The target was bacteriophage lambda head decoration protein D, with this sequence: MAIQYGLQMGRLRNTAPVDLPMAGDVHGRVRCFNEKVTLAAQPTSDIIEVARLPKGARVLYGLLASTVSLGSATLAVGIAGTPAKYRAAATFTAVDTPTLFGPAANIGEPLANEEIVILTPAAAALPASGTLRVLIFYTLD

The starting design was a 77-residue minibinder: SAFERLFNAIASKMFKSPEAMDRNMPKFMEIQDTLFRYALRSEEGRREFYRLLEESLANNPEGLAELRRLAEEFFSQ

Computed backbone of the complex, before any changes:
């Protein structure tokens, strides 16, 4: 059985930790960025880069999971210029409960350009501790 | 949707903790790939999808029964 590895995303800024994404399944065409973000009271002025999607990728869905409630902070998932492309800014208070998010009506449309997927916190800083997992599932035809 | 219910249930049972996510990700990806590439297109692919669920939930018969019910609902759409 072969396992497909996704791209790892580095962080060029000092505002969020860099975590290695987990390997995806290399059997098929479904791929996954699996990013682990260490929560460290990141302020609302920060963004957190969590995936690099190649041109032509078709985003299926994403997952958020956190070891702690994000409290009153809101979190959007998207790209520069369109920070809510994949998830509208909303609180996320579920603990250890993977929660689906996804592109609205355009699931499966191939990307016109490479994308750097970012998290955008707002309303409050992120918690001072805990782990947020962000998974982006996509295909390349 | 039936897909969302099935997907959420699989994730909930396999990703109950950060350690479980790390441990089970390869199998979760195999299940996802089998679903999208094979199970929608053939009875053989569907049998493989169910086999993967059974393997993943061998020690959780109630969870497996729930996943089978959700999968049947999804495939009946």
């Amino acid at each position: 059985m072969a396992i497909q590895y996704g791209l790892q995303m580095g962080r060029l800024r000092n505002t969020a930790p860099v975590d290695l994404p987990m390997a995806g399944d290399v059997h098929g065409r479904v791929r996954c960025f699996n990013e682990k973000v260490t929560l460290a009271a990141q302020p609302t002025s920060d963004i957190i880069e969590v995936a690099r999607l190649p041109k032509g990728a078709r985003v299926l869905y994403g997952l958020l999971a956190s070891t702690v409630s994000l409290g009153s902070a809101t979190l959007a998932v998207g790209i520069a210029g369109t920070p809510a492309k994949y998830r509208a800014a909303a609180t996320f208070t579920a603990v250890d409960t993977p929660t689906l998010f996804g592109p609205a009506a355009n699931i499966g449309e191939p990307l016109a350009n490479e994308e750097i997927v970012i998290l955008t916190p707002a309303a409050a800083a992120l918690p001072a501790s805990g782990t947020l997992r962000v998974l982006i599932f996509y295909t390349l035809d | 949707s039936a897909f969302e219910r099935l997907f959420n249930a699989i994730a909930s049972k396999m990703f109950k903790s950060p350690e479980a996510m790390d441990r089970n990700m390869p199998k979760f990806m195999e299940i996802q790939d089998t679903l999208f590439r094979y199970a929608l297109r053939s009875e053989e692919g569907r049998r493989e999808f169910y086999r993967l669920l059974e393997e993943s939930l061998a020690n959780n018969p109630e969870g497996l029964a729930e996943l089978r019910r959700l999968a049947e609902e999804f495939f009946s759409q």

The site lay across several of the target's strands, where Leu60, Tyr61, Leu63, Leu135 and Phe137 formed a largely hydrophobic surface. Target loops added Val30, Pro98 and Leu100, while Arg29, Lys36 and Arg133 supplied positive charge. The binder met this site with two helices and the loop between them. All structures and outcomes described here were predicted by computation, and none came from an experiment. Each candidate was made from, and compared with, the best design so far, called the current lead.

The first candidate carried Phe15Ile, and its modelled complex seemed more loosely bound. In the binder's loop, Phe15 had rested against the target's Leu63 and Pro98. With isoleucine there, the binder could not be placed reliably. A shorter, branched side chain may have failed to fill the space the flat ring occupied.

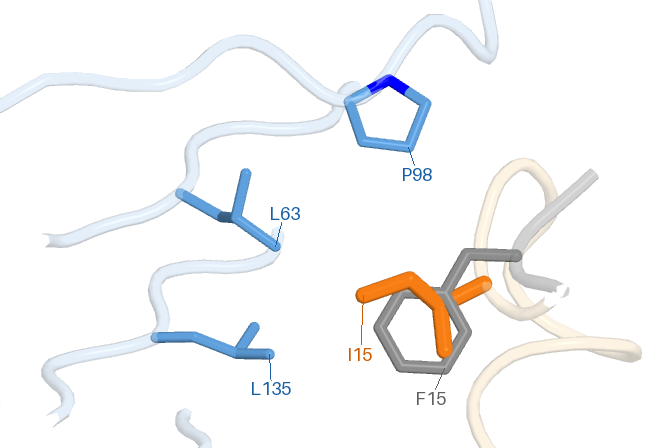
Phe15Ile is overlaid on the earlier pose near target Leu63, Pro98 and Leu135, with the old side chain gray, the new one orange and target residues blue. Here and below, any dashes link polar atoms that lie close in one sampled model; some don't hold up in repeat predictions, and the text doesn't count them.

Phe7Met pushed predicted binding sharply upward. On helix 1, Phe7 had touched the target's Leu63, Leu100 and Phe137, whereas methionine lay against Tyr61 and Leu100. The binder shifted, bringing its Ala11 onto target Leu63 and its Gln32 onto target Tyr61 and Phe137, while its Pro18 and Arg37 gave up some packing. The flexible side chain probably let both helices settle in a way the rigid ring had prevented. This candidate became the current lead.

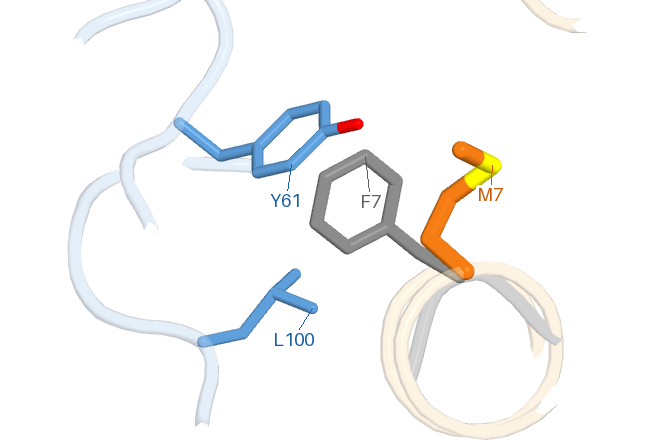
Phe7Met is shown beside target Tyr61 and Leu100, with the old binder overlaid on the new pose.

With Gln32Trp, the binder's computed hold on the target loosened greatly. Gln32, on helix 2, had touched the target's Val30, Tyr61 and Phe137 and formed a hydrogen bond to Tyr61. Tryptophan kept those neighbours and added Leu60, but the hydrogen bond disappeared and the pose moved. Extra hydrophobic contact apparently could not make up for the added bulk and the lost bond.

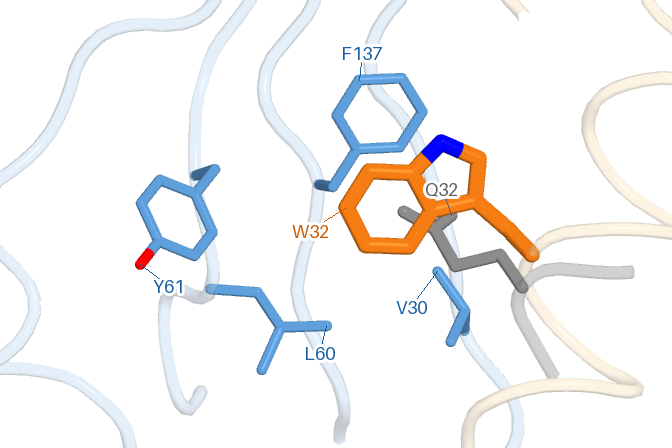
Gln32Trp is shown among target Val30, Leu60, Tyr61 and Phe137.

The candidate combining Ser12Gln and Phe36Tyr had a higher predicted affinity than the current lead. On helix 1, Ser12 had only grazed the target's Pro98, while glutamine reached Thr97 and Pro98 and hydrogen-bonded to the Pro98 backbone. On helix 2, Tyr36 kept the old ring's contacts with target Val30 and Leu60 and added Thr139. Either change could have contributed, and both were carried forward.

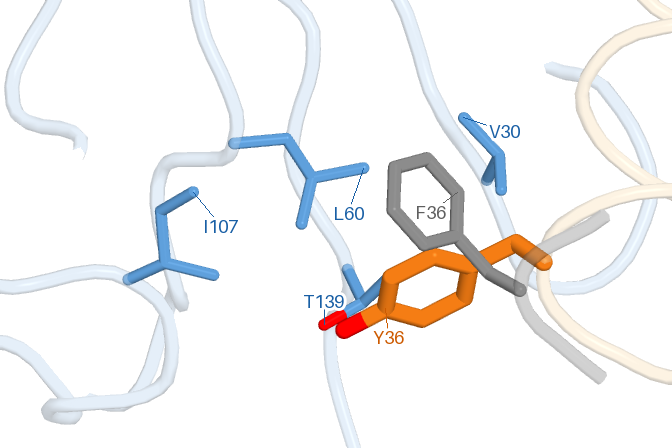
Phe36Tyr is shown with target Val30, Leu60, Ile107 and Thr139.

For Pro18Tyr with Phe28Trp, both on helix 2, the bottom line was much poorer predicted binding. Pro18 had hardly met the target, whereas tyrosine spread over its Ala65, Ser66, Thr67, Thr131 and Arg133. Trp28 kept the contact with target Phe137 and added Tyr61, but the binder's Gln12 lost its packing against target Pro98. The longer contact list did not explain the result, although one or both larger rings may have crowded the interface.

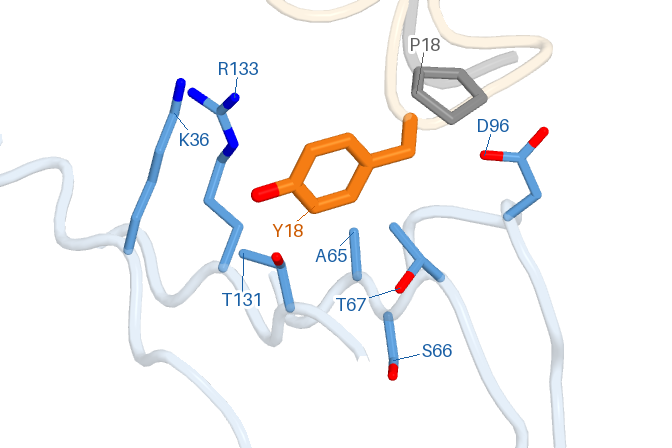
Pro18Tyr is shown near target Ala65, Thr67, Asp96 and Arg133, with the old binder overlaid on the new pose.

A candidate with Met21Gln and Met29Asp was predicted to associate far less readily than the current lead. On helix 2, Met21 had lain against the target's Arg133 and Leu135, and Met29 against its Val30, Arg31, Cys32 and Phe137. No dependable pose emerged once both became polar. Stripping water from a polar group, especially a charged one, is costly and may explain the loss, but the two changes could not be judged separately.

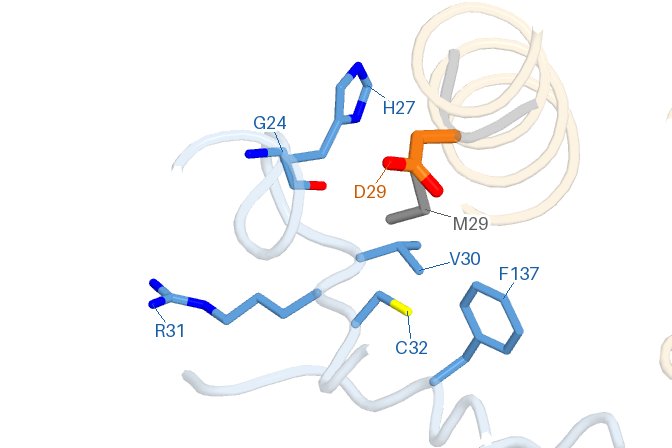
Met29Asp is overlaid on the earlier pose near target Val30, Arg31, Cys32 and Phe137.

With Phe15Trp, the modelled complex seemed more loosely bound. Tryptophan preserved the loop's contacts with the target's Leu63 and Pro98 and also reached Leu135, so the contacts offered no clear cause. Since isoleucine had also fared worse, this position seemed to prefer the particular size and shape of phenylalanine.

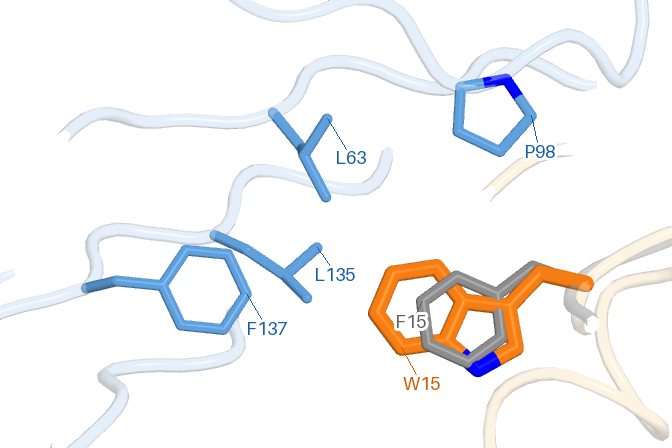
Phe15Trp is shown near target Leu63, Pro98 and Leu135, with the old binder overlaid on the new pose.

Gln12Phe pushed computed binding downward. The ring still touched the target's Thr97, but it lost glutamine's packing and backbone hydrogen bond at Pro98. As the pose shifted, the binder's Phe15 also left that proline, though its Ala11 moved onto it. A rigid aromatic group probably followed this target loop less well than glutamine had.

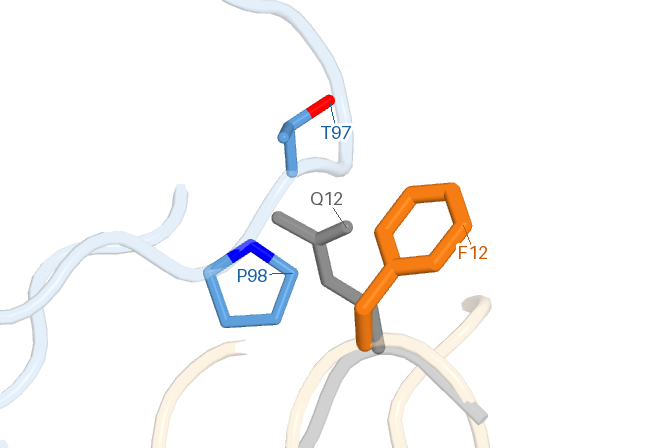
Gln12Phe is shown beside target Thr97 and Pro98, with the old binder overlaid on the new pose.

With Gln32Asn, the binder's predicted hold tightened. Asparagine, one carbon shorter, kept the packing and hydrogen bond with the target's Tyr61 while drawing back from Val30 and Phe137. Elsewhere, the binder's Met7 picked up contact with target Leu100. Set beside the tryptophan result, this suggested that position 32 needed a compact hydrogen-bonding group more than a large surface. Asn32 joined the current lead.

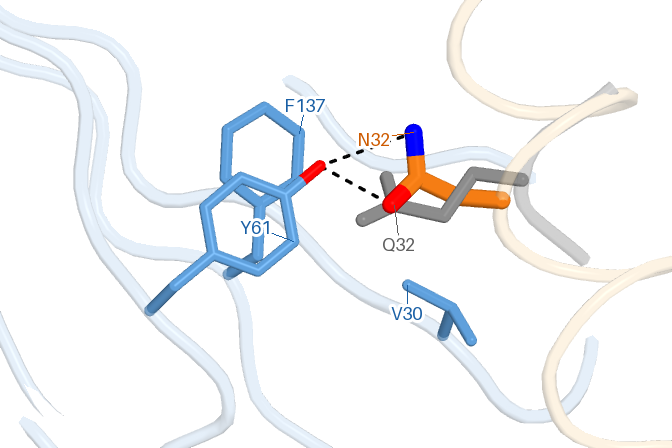
Gln32Asn is shown with target Val30, Tyr61 and Phe137.

The Ala11Tyr candidate's expected affinity was far lower than the current lead's. On helix 1, the methyl group of Ala11 had sat directly against the target's Leu63, and the tyrosine version yielded no trustworthy pose. When a side chain as short as alanine already touches the target, there is often little room left, so a clash was a likely cause.

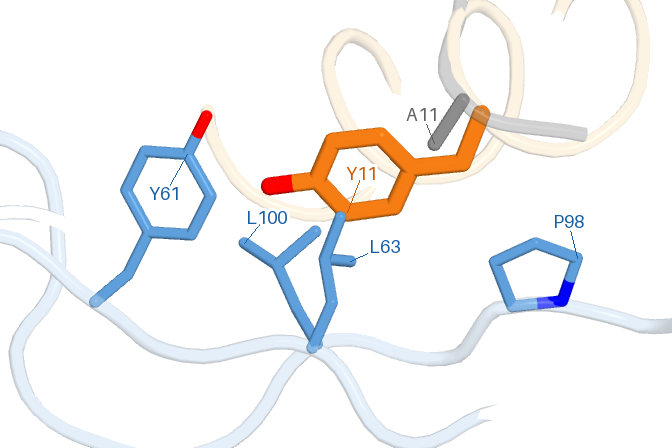
Ala11Tyr is overlaid on the earlier pose near target Tyr61, Leu63, Pro98 and Leu100.

The verdict on Phe3Leu with Tyr36Ile was much poorer computed binding. On helix 1, Phe3 had covered the target's Tyr61, Leu100 and Ala104, but leucine found no lasting contact. Ile36 kept target Val30 and lost Leu60, and the binder's Asn32 lost its packing against target Tyr61. The smaller side chains seemed to lack the reach of the rings, though the share owed to each was unknown.

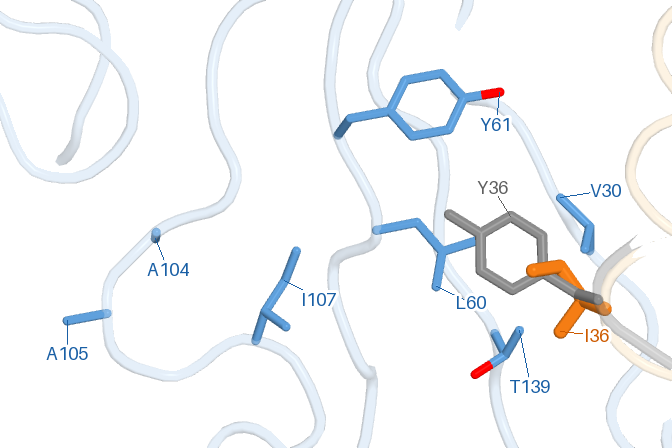
Tyr36Ile is shown near target Val30, Leu60, Tyr61 and Ile107.

With Ala11Trp, the binder was predicted to associate far less readily. Where alanine had fitted against the target's Leu63, tryptophan left the binder without a reliable placement. This echoed the tyrosine result and strengthened the inference that helix 1 ran too close to the target here to accept a large ring comfortably.

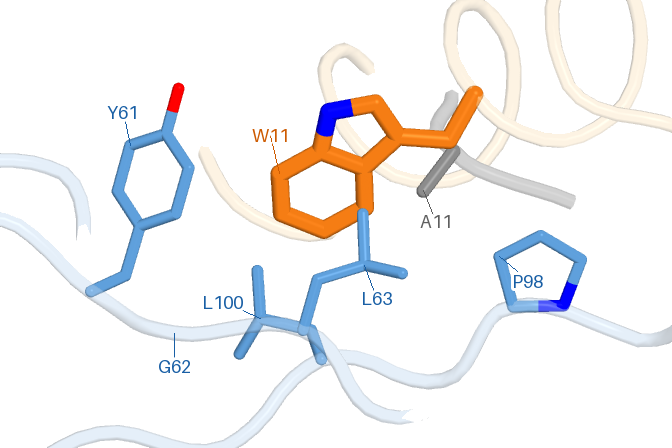
Ala11Trp is shown among target Tyr61, Gly62, Leu63, Pro98 and Leu100.

With Phe3Asn and Asp33Lys, the modelled complex seemed much more loosely bound. Asn3 merely brushed the target's Ala104 and Ala105, giving up the ring's hydrophobic packing. On helix 2, Asp33 had accepted a hydrogen bond from the backbone of target Val30, which lysine scarcely reached. Lysine cannot accept such a bond, and it also brought positive charge near target Arg29. Either change could plausibly have done the damage.

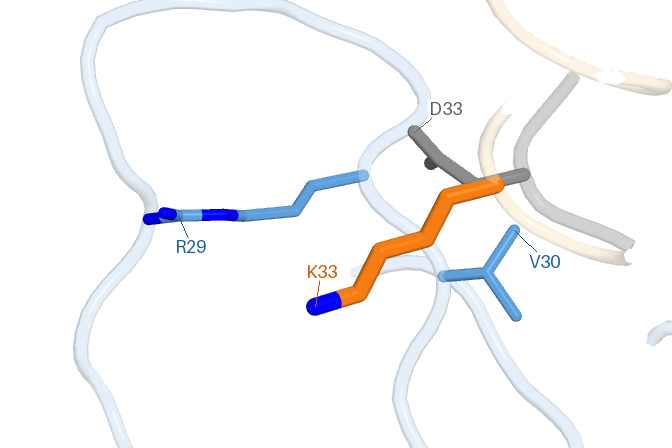
Asp33Lys is shown beside target Arg29 and Val30.

Met21Tyr moved predicted binding essentially nowhere. Tyrosine lay against the target's Arg133 and Leu135, as methionine had. The pose shifted, and the binder gained packing through Ala11 and Asp33 while losing some through Asn8 and Phe15. These exchanges may have cancelled out. Position 21 thus tolerated a ring, but the current lead kept methionine.

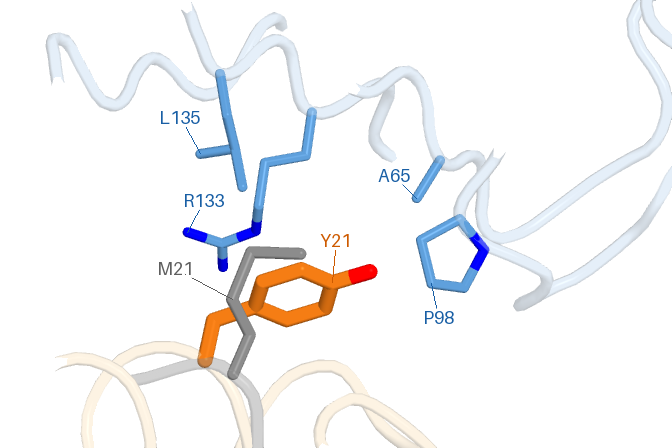
Met21Tyr is shown near target Arg133 and Leu135, with the old binder overlaid on the new pose.

For Pro18Trp with Met29Arg, the bottom line was far poorer modelled binding. Trp18 made broad new contact with the target, from Ala65 to Thr67 and from Thr131 to Arg133. Arg29 of the binder, however, only skimmed the target's Val30, Cys32 and Phe137, where methionine had nestled, and the binder's Met7 and Gln12 lost packing too. Charge on a hydrophobic patch, bulk at position 18, or both could have been responsible.

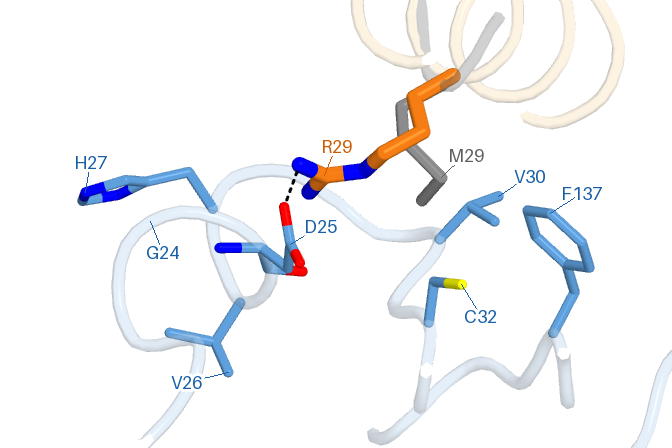
Met29Arg is shown near target Asp25, Val30, Cys32 and Phe137.

The Asp22Lys candidate was expected to associate less readily than the current lead. Asp22, on helix 2, had formed a salt bridge with the target's Arg133, whereas lysine made no persistent contact. Because this charge reversal came alone, it gave fairly direct evidence that the modelled interface benefited from an acid facing that arginine.

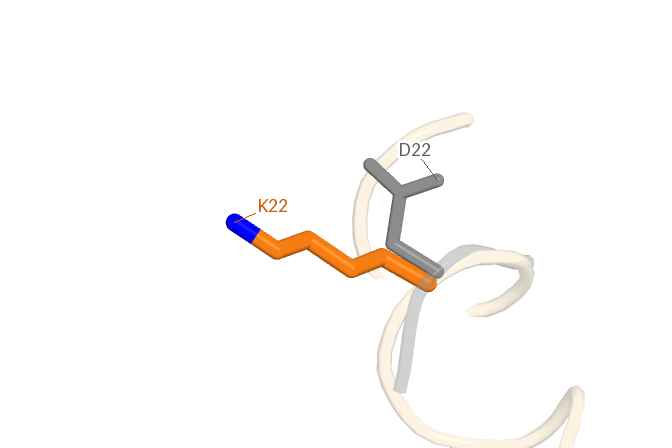
Asp22Lys is shown with the old binder overlaid on the new pose and no target residue near enough to draw.

With Ala11Phe and Pro18Trp, the computed complex seemed far more loosely bound. Phe11 reached beyond the target's Leu63 to Tyr61 and Leu100. Trp18 again covered the region around target Thr67, with backbone hydrogen bonding to Asp96. Yet the binder moved, and its Met7 and Asn8 both lost contact with target Leu100, including Asn8's hydrogen bond to the backbone. One or both rings may have gained their contacts by unseating helix 1.

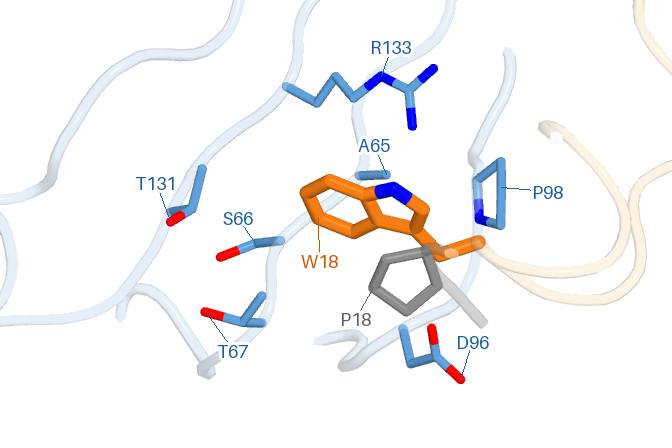
Pro18Trp is shown near target Ala65, Thr67, Asp96 and Arg133.

Together, Lys16Pro and Tyr36Phe pushed predicted binding upward. In the binder's loop, proline only grazed the target's Asp96, as lysine had, so any benefit may have come from stiffening the backbone. Phe36 kept target Val30 and Leu60 and added Tyr61. In the shifted pose, the binder's Asp33 gained a salt bridge with target Arg29, while its Phe15 left target Leu63. Neither change could be credited alone, and both entered the current lead.

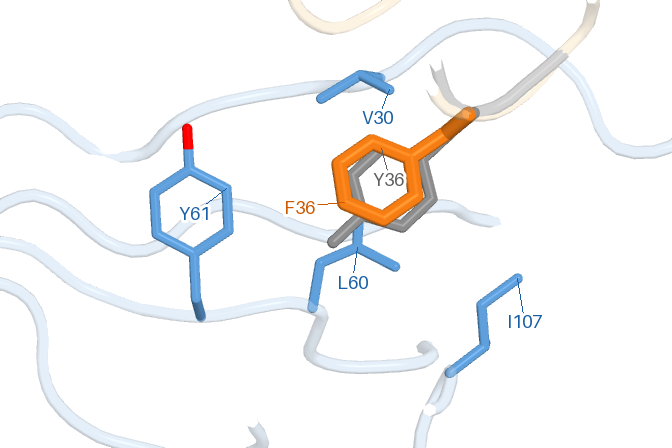
Tyr36Phe is shown near target Val30, Leu60 and Tyr61, with the old binder overlaid on the new pose.

With Gln12Leu, the binder's modelled hold was about unchanged. Leucine kept the contacts with the target's Thr97 and Pro98 but could not hydrogen-bond to the Pro98 backbone. The binder's Asn8 formed such a bond instead, perhaps compensating. Given that phenylalanine had fared worse, a medium-sized side chain fitting this target loop seemed to matter more than glutamine's own bond. Gln12 was retained.

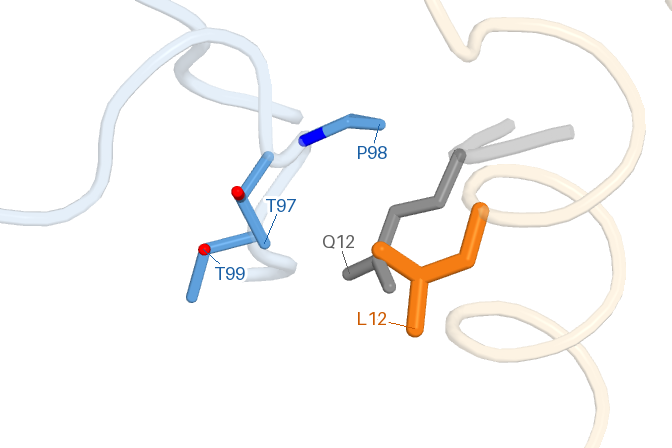
Gln12Leu is shown beside target Thr97, Pro98 and Thr99.

The best design overall carried Phe7Met, Ser12Gln, Lys16Pro and Gln32Asn, with position 36 back at its original phenylalanine. It was predicted to bind far better than the starting design, and its interface was modelled with confidence. Its sequence was: SAFERLMNAIAQKMFPSPEAMDRNMPKFMEINDTLFRYALRSEEGRREFYRLLEESLANNPEGLAELRRLAEEFFSQ

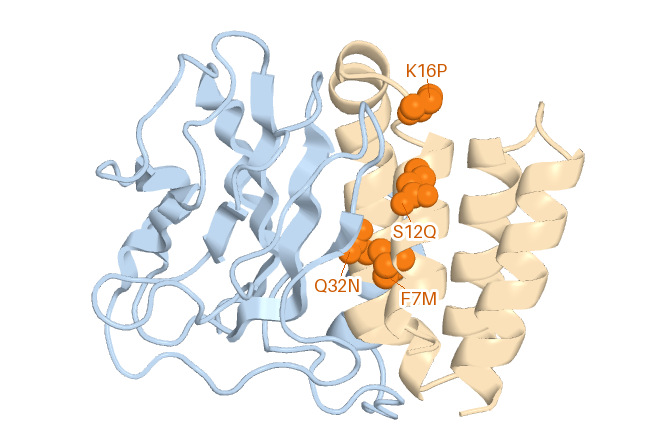
The whole final complex is shown with the target pale blue, the binder pale orange and the side chains that differ from the start as orange spheres.

Taken together, the predictions favored a binder that covered this target's hydrophobic surface with closely fitted side chains. On helix 1 and the following loop, that meant flexible methionine at position 7, small alanine at 11, glutamine or leucine at 12 and phenylalanine at 15. Helix 2 accepted methionine or tyrosine at 21. The binder's Phe3, Pro16, Phe28, Met29 and Phe36 also belonged to the favored arrangement, though the evidence for them came from paired changes. The preferred polar groups each had a partner: a short amide at 32 for target Tyr61, an acid at 22 for target Arg133 and, less certainly, an acid at 33 for target Arg29 and the Val30 backbone.

The predictions disfavored large rings at binder positions 11 and 32, phenylalanine at 7 or 12, isoleucine or tryptophan at 15 and lysine at 22. Paired changes also cautioned against extra bulk at 18 or 28, charge at 29, lysine at 33 and giving up the rings at 3 and 36. Larger side chains often touched more of the target while lowering predicted affinity, so the favored choice was the one that fitted the available space and left the neighbouring contacts intact.